# Editing a minibinder against a *Legionella oakridgensis* cell division protein

The target, a protein involved in cell division from *Legionella oakridgensis*, or possibly one domain of it: MSKGDFQFAASFLIDKLMRELETKFLNQYTPCKFSGDELTYALGIVHVELIIIHPFREGNGRVSRLLANLMAMQAGFPQLNFEPIDKTENTDGFNQYIEAIHAGFDGHYQPIKQIFAKILNAS

The starting design, an 87-residue minibinder: ELYFRARARPNDLDVLRPILRRLLSGSSGPTFVVELRDRSSGTPYRVDFAFTDDGASIRVSATSDSPDAVELFDLLRRFFEELSDDD

Folding the sequences together gives this model.
Amino acid sequence: MSKGDFQFAASFLIDKLMRELETKFLNQYTPCKFSGDELTYALGIVHVELIIIHPFREGNGRVSRLLANLMAMQAGFPQLNFEPIDKTENTDGFNQYIEAIHAGFDGHYQPIKQIFAKILNAS
Amino acid sequence: ELYFRARARPNDLDVLRPILRRLLSGSSGPTFVVELRDRSSGTPYRVDFAFTDDGASIRVSATSDSPDAVELFDLLRRFFEELSDDD
Repeated sequence: MSKGDFQFAASFLIDKLMRELETKFLNQYTPCKFSGDELTYALGIVHVELIIIHPFREGNGRVSRLLANLMAMQAGFPQLNFEPIDKTENTDGFNQYIEAIHAGFDGHYQPIKQIFAKILNAS
Repeated sequence: ELYFRARARPNDLDVLRPILRRLLSGSSGPTFVVELRDRSSGTPYRVDFAFTDDGASIRVSATSDSPDAVELFDLLRRFFEELSDDD
């Protein structure tokens, strides 16, 4: 099996998944005008779904965090403080974040919503 | 007015473009705009994203120079600089 054949199939799948993200989630949650629980839900879902797709070679976490920052600021909130999930500053918080991402893989968004509640509270 | 210009790999810009388009209120033109609110004043301000004709770089500008806007602008500048390949 050649590397080129595998890479082509992955690229096609990513394009499809990005279009689905747009129609299923970005259309619903952007422009971001939410507050309270609705805001944490919007931030969490978009964040985890983009990470699941993994559309970049590298930098997927940074893009996902930038998107979350822009959405929060659209909603009238300050720039997000991600220290609650920084592995160096908060190992327990980072582990909870990783578990929340895994739950999102199964469509369970309550954990990532709670992560973003902590992030918003810290901001 | 704050502004910078950054290069990024074309494939990264292709992935970013639809995301930025959905965040903006407009659906056409080369400029994508995000309206934000200054925390200190409550005054809205804009951050404009404009892709160059060759699609290989992006110009970012903001209509505010408040401390909040400066901090965001530094975040954006670092983000786009990290997307550009070091080599």

The site is largely helical. Target M18, L50, V63, L66, L67, L70 and M73, with P55 and F56 in a loop, offer a hydrophobic surface bordered by charged residues such as E22, E58 and R62. The binder lays two helices against it. All structures and outcomes here come from computation, and none has been checked by experiment.

Each step edits the best design so far and is compared with it. Residues belong to the binder unless marked as the target's.

## Step 1: L16M+R22K+R37E+L72I

L16 packs against target F56 and V63, and L72 against target M73. R22 forms a salt bridge to target E22 and a hydrogen bond to target N27, while R37 only grazes the surface. The variant underperforms in silico and is dropped. It has no reliable pose, so the responsible edit cannot be identified.

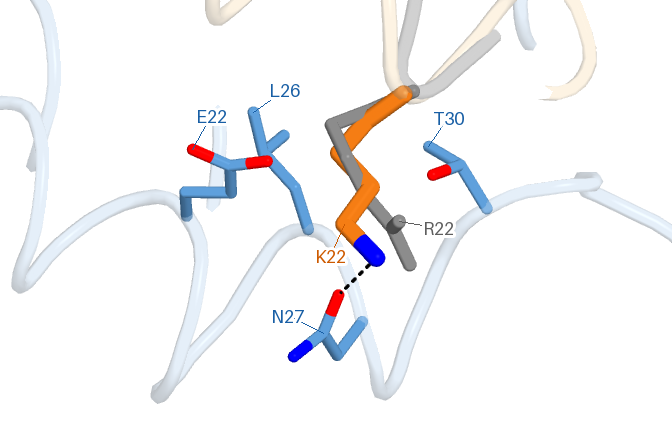
R22K beside target E22, L26 and N27, with the old side chain gray, the new one orange and target residues blue. The close-ups each come from a single predicted structure, whose polar contacts are dashed; a bond that most other predictions lack is treated as absent in the text.

## Step 2: L16Q+L23T+R37W+L75F

Alongside L16 and R37, this changes L23, which rests on target T30, L67 and L70, and L75, which meets target N69. The calculation disfavors the set, and the binder cannot be placed with confidence. Making two interface leucines polar may cost too much hydrophobic contact.

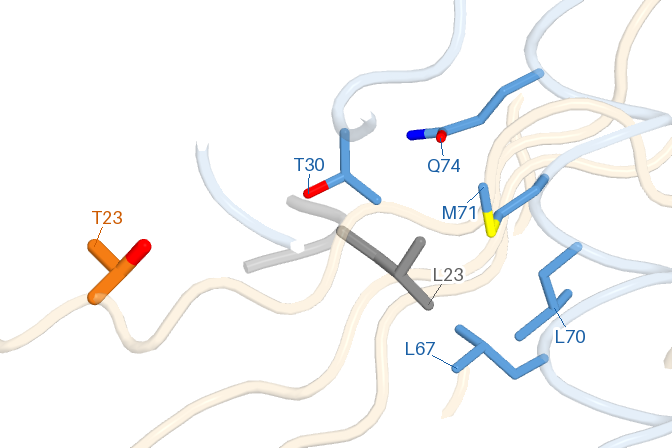
L23T laid onto the earlier pose, near target T30, L67 and L70.

## Step 3: L23T+E71L

L23 sits on its hydrophobic patch, and E71 brushes target Q79. The pair is predicted to be deleterious, again without a dependable pose. Threonine may be too small and polar here, though E71L could also contribute.

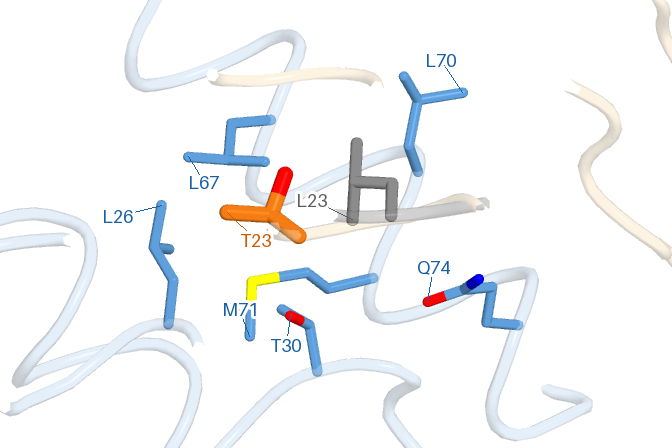
L23T laid onto the earlier pose, among target L26, L67, L70 and M71.

## Step 4: D12I+V15I

Both D12 and V15 lean on target F56, and V15 also on target P55. The edits are predicted to be neutral and are not kept. The isoleucines touch the same partners, so their added hydrophobic surface apparently gains little.

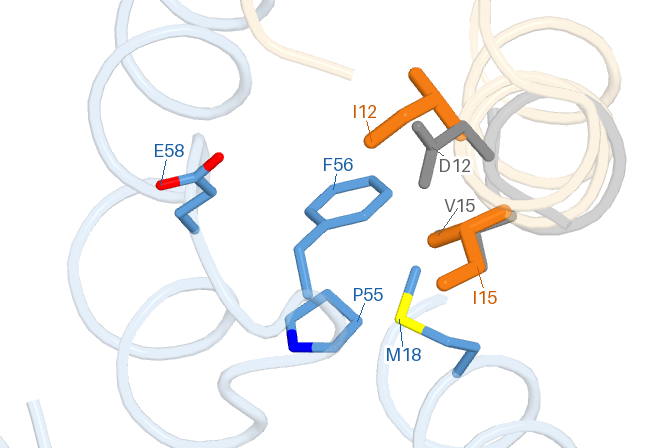
D12I and V15I beside target P55 and F56.

## Step 5: E71K+E82Y

E71 is marginal to the interface, whereas E82 makes a salt bridge to target R62. This variant is disfavored by the calculation and has no trustworthy pose. The lost salt bridge, the bulky tyrosine and the charge reversal at 71 are all possible causes.

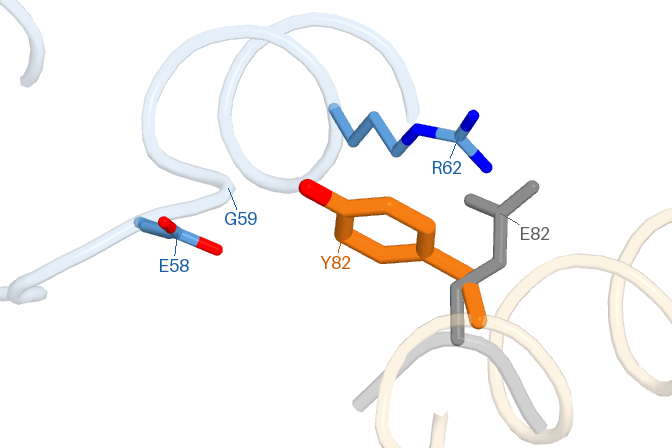
E82Y near target E58 and R62.

## Step 6: I19L+R22H+S28V+F79E

I19 packs against target M18, L50 and L67, and F79 against target R62, V63 and L66. R22 pairs with target E22, and S28 has no stable partner. In silico the variant is level with its parent, which stays.

L19 keeps only target M18, and E79 hardly reaches the surface. H22 hydrogen-bonds to target E22 and N27, with a backbone bond to target T30, which may offset the lost packing.

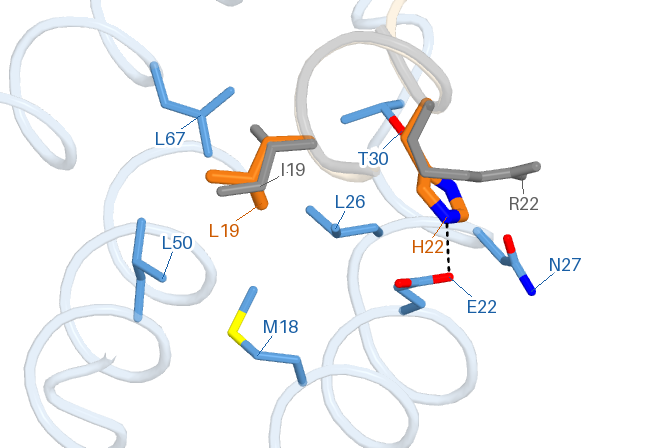
R22H and I19L among target M18, E22, N27, L50 and L67.

## Step 7: I19Y+E71K

I19 lies within the hydrophobic surface and E71 at its edge. The pair underperforms in silico, with no convincing pose. Tyrosine may crowd a space that accepts leucine, but E71K was also present in step 5 and is equally suspect.

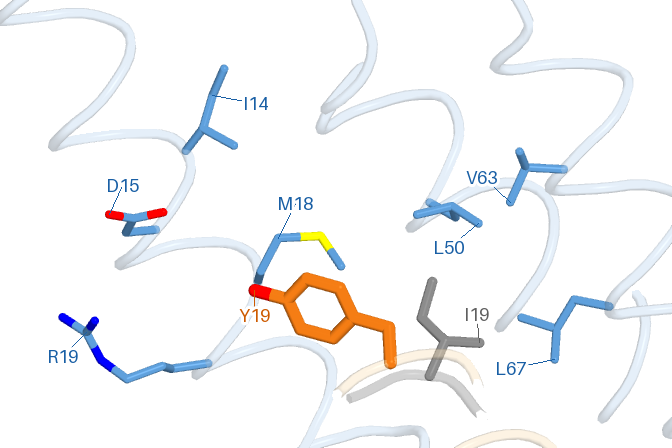
I19Y laid onto the earlier pose, near target M18, L50 and L67.

## Step 8: R22K+L72Y

R22 contacts target E22, L26 and N27, and L72 contacts target M73. The prediction is neutral, and neither edit is adopted. K22 keeps the hydrogen bond to target N27, R21 takes over the salt bridge, and Y72 still meets target M73. R22K by itself therefore seems unlikely to explain step 1.

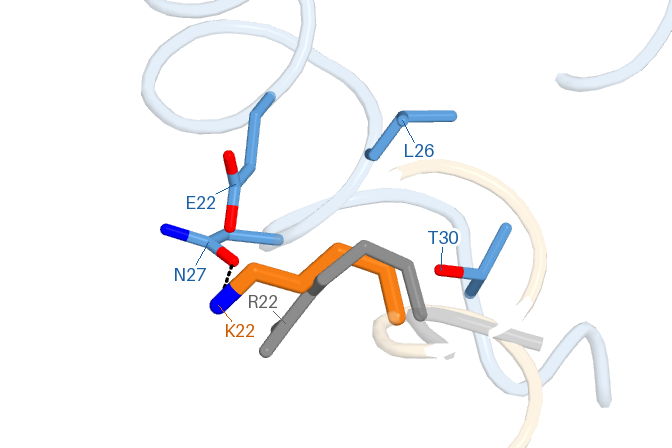
R22K next to target E22, L26 and N27.

## Step 9: L16M+L23A+E35Q+L76P

L16 and L23 pack from the first helix, L76 meets target L66 from the second, and E35 skims target Q74. The combination is predicted to be deleterious, and its pose is uncertain. Alanine removes most of a packing side chain and proline tends to break helices, so either could be responsible.

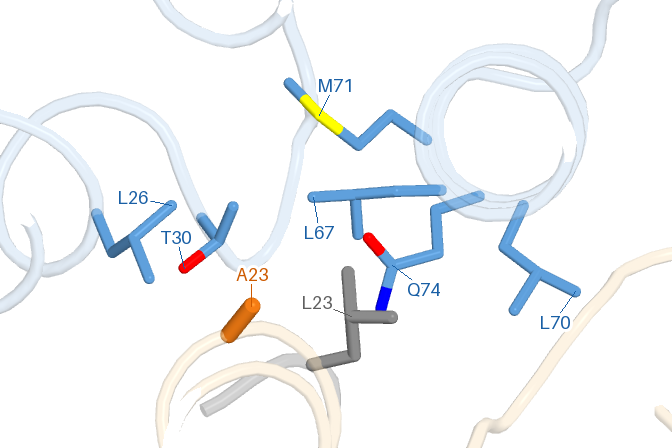
L23A near target T30, L67 and L70.

## Step 10: R39S

R39, in a loop, rests against target P78. This single edit is strongly favored by the calculation and gives the new best design so far.

S39 packs against both target F77 and P78. R37 gains a backbone-to-backbone hydrogen bond with target M73 and L72 reaches target L70, although D12 leaves target F56. The small serine probably lets the loop and adjoining strand settle closer than arginine allowed.

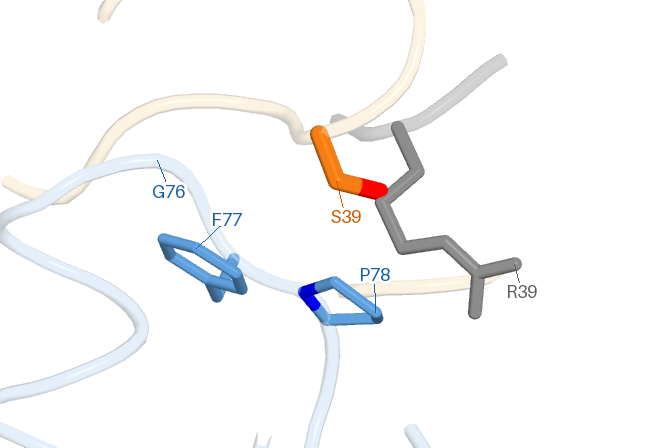
R39S beside target G76, F77 and P78.

## Step 11: P18R+R22H

P18 scarcely touches target E22, while R22 forms a salt bridge with it. The pair outperforms its parent in silico and is carried forward.

R18 bridges to target D15 and E22 and packs on target M18. H22 lies against target E22 and L26 and hydrogen-bonds to target N27 and, through the backbone, T30. Arginine suits this acidic edge, and removing proline may steady the helix, but neither edit is tested alone.

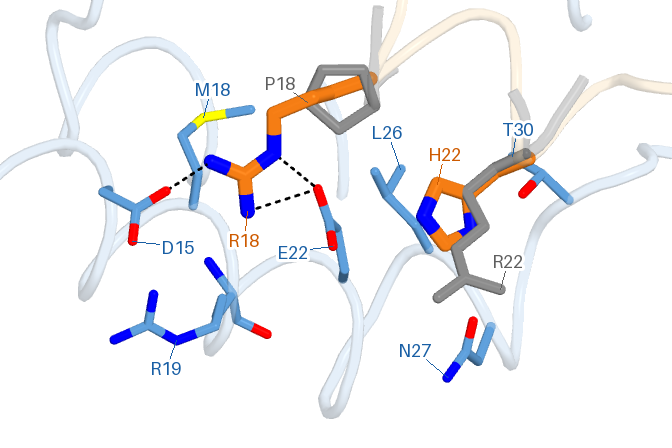
P18R and R22H near target D15, M18, E22 and N27.

## Step 12: V15I+L23I+F32V+E82A

V15 touches target P55 and F56, and L23 touches target T30, L67, L70 and Q74. F32 has no lasting partner, and E82 pairs with target R62. The set is predicted to be beneficial, and all four edits are kept.

I15 adds target I14, and I23 now packs against target M18, V46 and M71. I19 reaches target P55, and H22 moves toward target M18 and R19. This suggests that the first helix reseats into a better hydrophobic fit. A82 still touches target R62, so that salt bridge appears dispensable here.

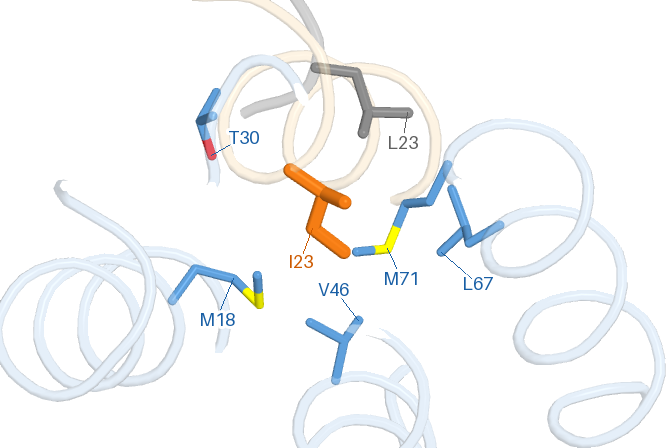
L23I near target M18, V46 and M71, with the old binder laid onto the new pose.

## Step 13: R59A+V70I

Neither R59 nor V70 has a steady contact with the target. The calculation is indifferent to the edits, and they are left behind. The replacements make no steady contact either.

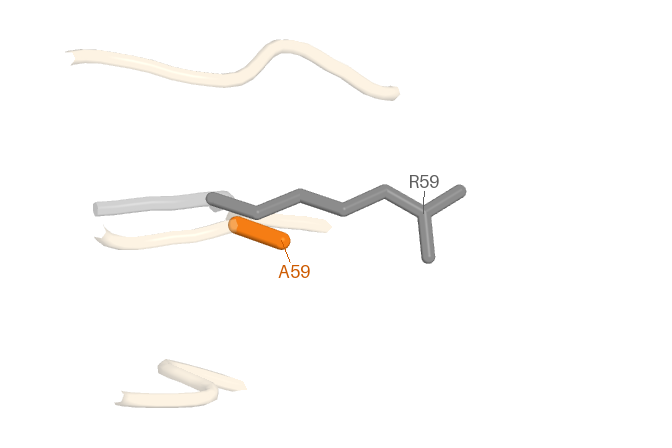
R59A, with no target residue close enough to draw.

## Step 14: D65A

D65 lies in a loop with no regular target partner. Its replacement is disfavored by the calculation. A65 makes no contact, yet I19 loses target P55 and H22 loses target M18 and R19. The effect is presumably indirect, perhaps through the loop's shape.

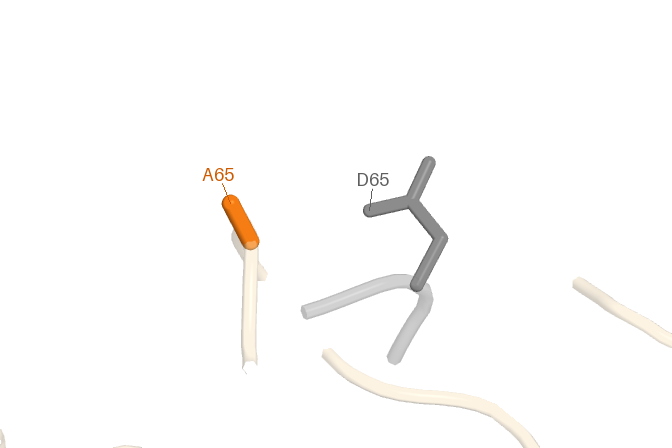
D65A with the old binder laid onto the new pose and no target residue in range.

## Step 15: D38N

D38 just reaches target G76. The amide version underperforms in silico and is discarded. N38 makes the same faint touch, so the contacts do not explain the result.

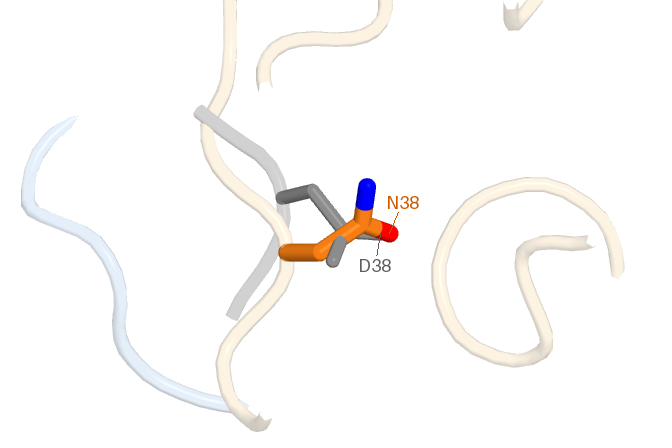
D38N, with no target residue near enough to show.

## Step 16: I23R+R37K+Y45G+A82L

I23 packs against target M18, V46 and M71. R37 bonds through its backbone to target M73, which Y45 grazes, and A82 touches target R62. The variant is predicted to be strongly deleterious.

R23 retains only target T30, K37 loses the backbone bond, G45 makes no contact, and L82 stays on target R62. A charge in a hydrophobic site is a likely cause, and glycine may also weaken the binder's sheet.

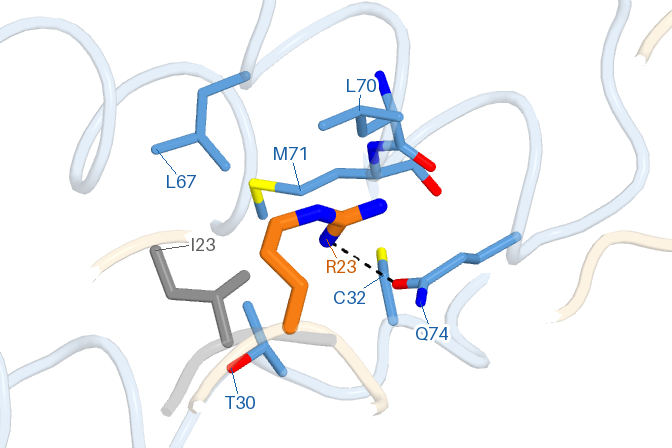
I23R near target T30, L67 and M71, with the old binder laid onto the new pose.

## Step 17: R9N+L20K

R9 sits close to the like-charged target R57, and L20 lightly touches target L67 and L70. The calculation disfavors the pair. Neither new residue holds a contact, and D12, I15 and I19 lose target F56, P55 and L50, respectively. Lysine may unsettle the helix's packing, outweighing any relief of repulsion.

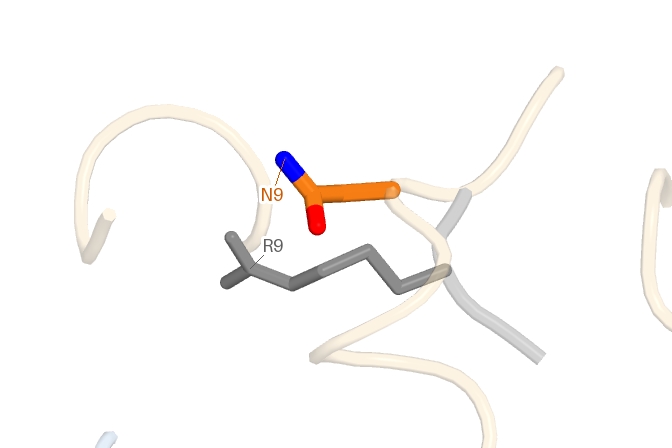
R9N with the old binder laid onto the new pose and no target residue nearby.

## Step 18: A82H

A82 rests on target R62. Histidine is predicted to be neutral, so alanine stays. H82 makes only glancing contact, suggesting that this position contributes little.

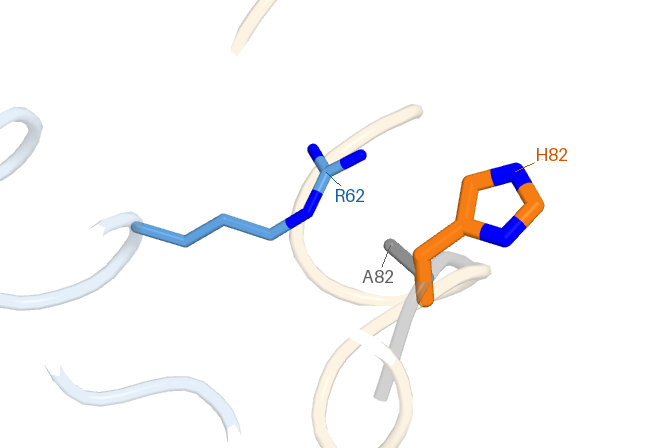
A82H beside target R62.

## Step 19: L36F+R37I+F49L+D86E

L36 packs against target M73 and Q74, and R37 makes its backbone bond to target M73. F49 brushes target L70, and D86 lies near the like-charged target E58. The variant underperforms in silico and is set aside.

F36 adds target L70, but I37 loses the backbone bond, L49 has no steady contact and E86 only skims target E58. Displacement of the strand may outweigh the extra packing.

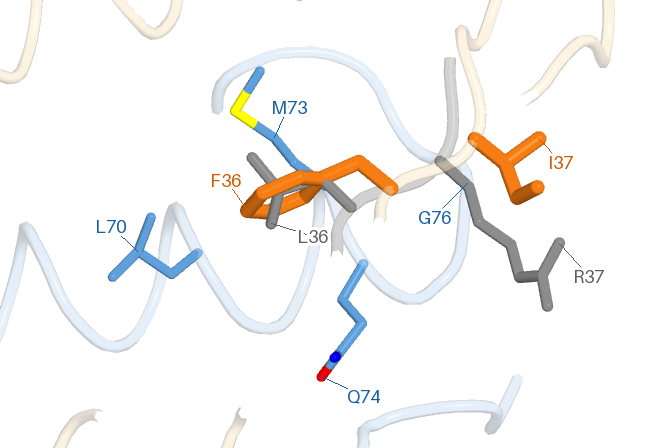
L36F and R37I beside target L70, M73, Q74 and G76.

## The final design

The best design overall comes from step 12 and carries V15I+P18R+R22H+L23I+F32V+R39S+E82A. It far outperforms the start in silico, with a confidently predicted interface.

Its sequence: ELYFRARARPNDLDILRRILRHILSGSSGPTVVVELRDSSSGTPYRVDFAFTDDGASIRVSATSDSPDAVELFDLLRRFFEALSDDD

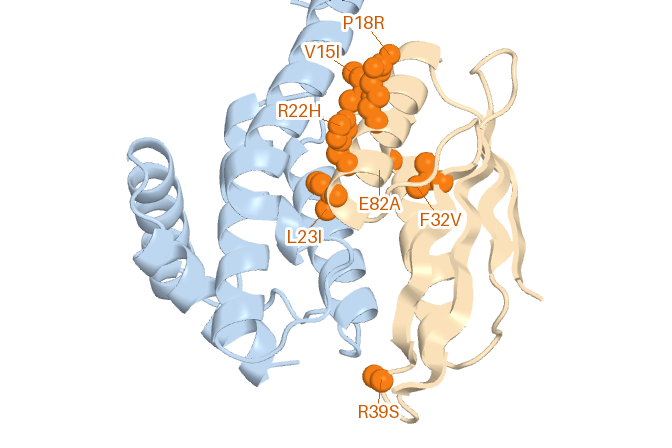
The final complex, with the target pale blue, the binder pale orange and side chains that differ from the start as orange spheres.

## What this target wants

The predictions favor aliphatic side chains at binder positions 15, 19 and 23, covering target I14, M18, V46, L50, P55, F56, L67 and M71. On the second helix, L72, L75, L76 and F79 cover the stretch from target R62 to M73, though a variant lacking F79 held level. At the acidic edge, the calculation favors R18 and H22 together, facing target D15 and E22.

The clearest single gain is a small serine at 39, against target F77 and P78, accompanied by a backbone bond from R37 to target M73. Position 82 seems not to need a salt bridge.

The predictions argue against small, polar or charged residues at 23 and against replacing L16, R37 or E71, although these edits always came with others. D38N and D65A are each disfavored alone, so even residues with little target contact are worth preserving.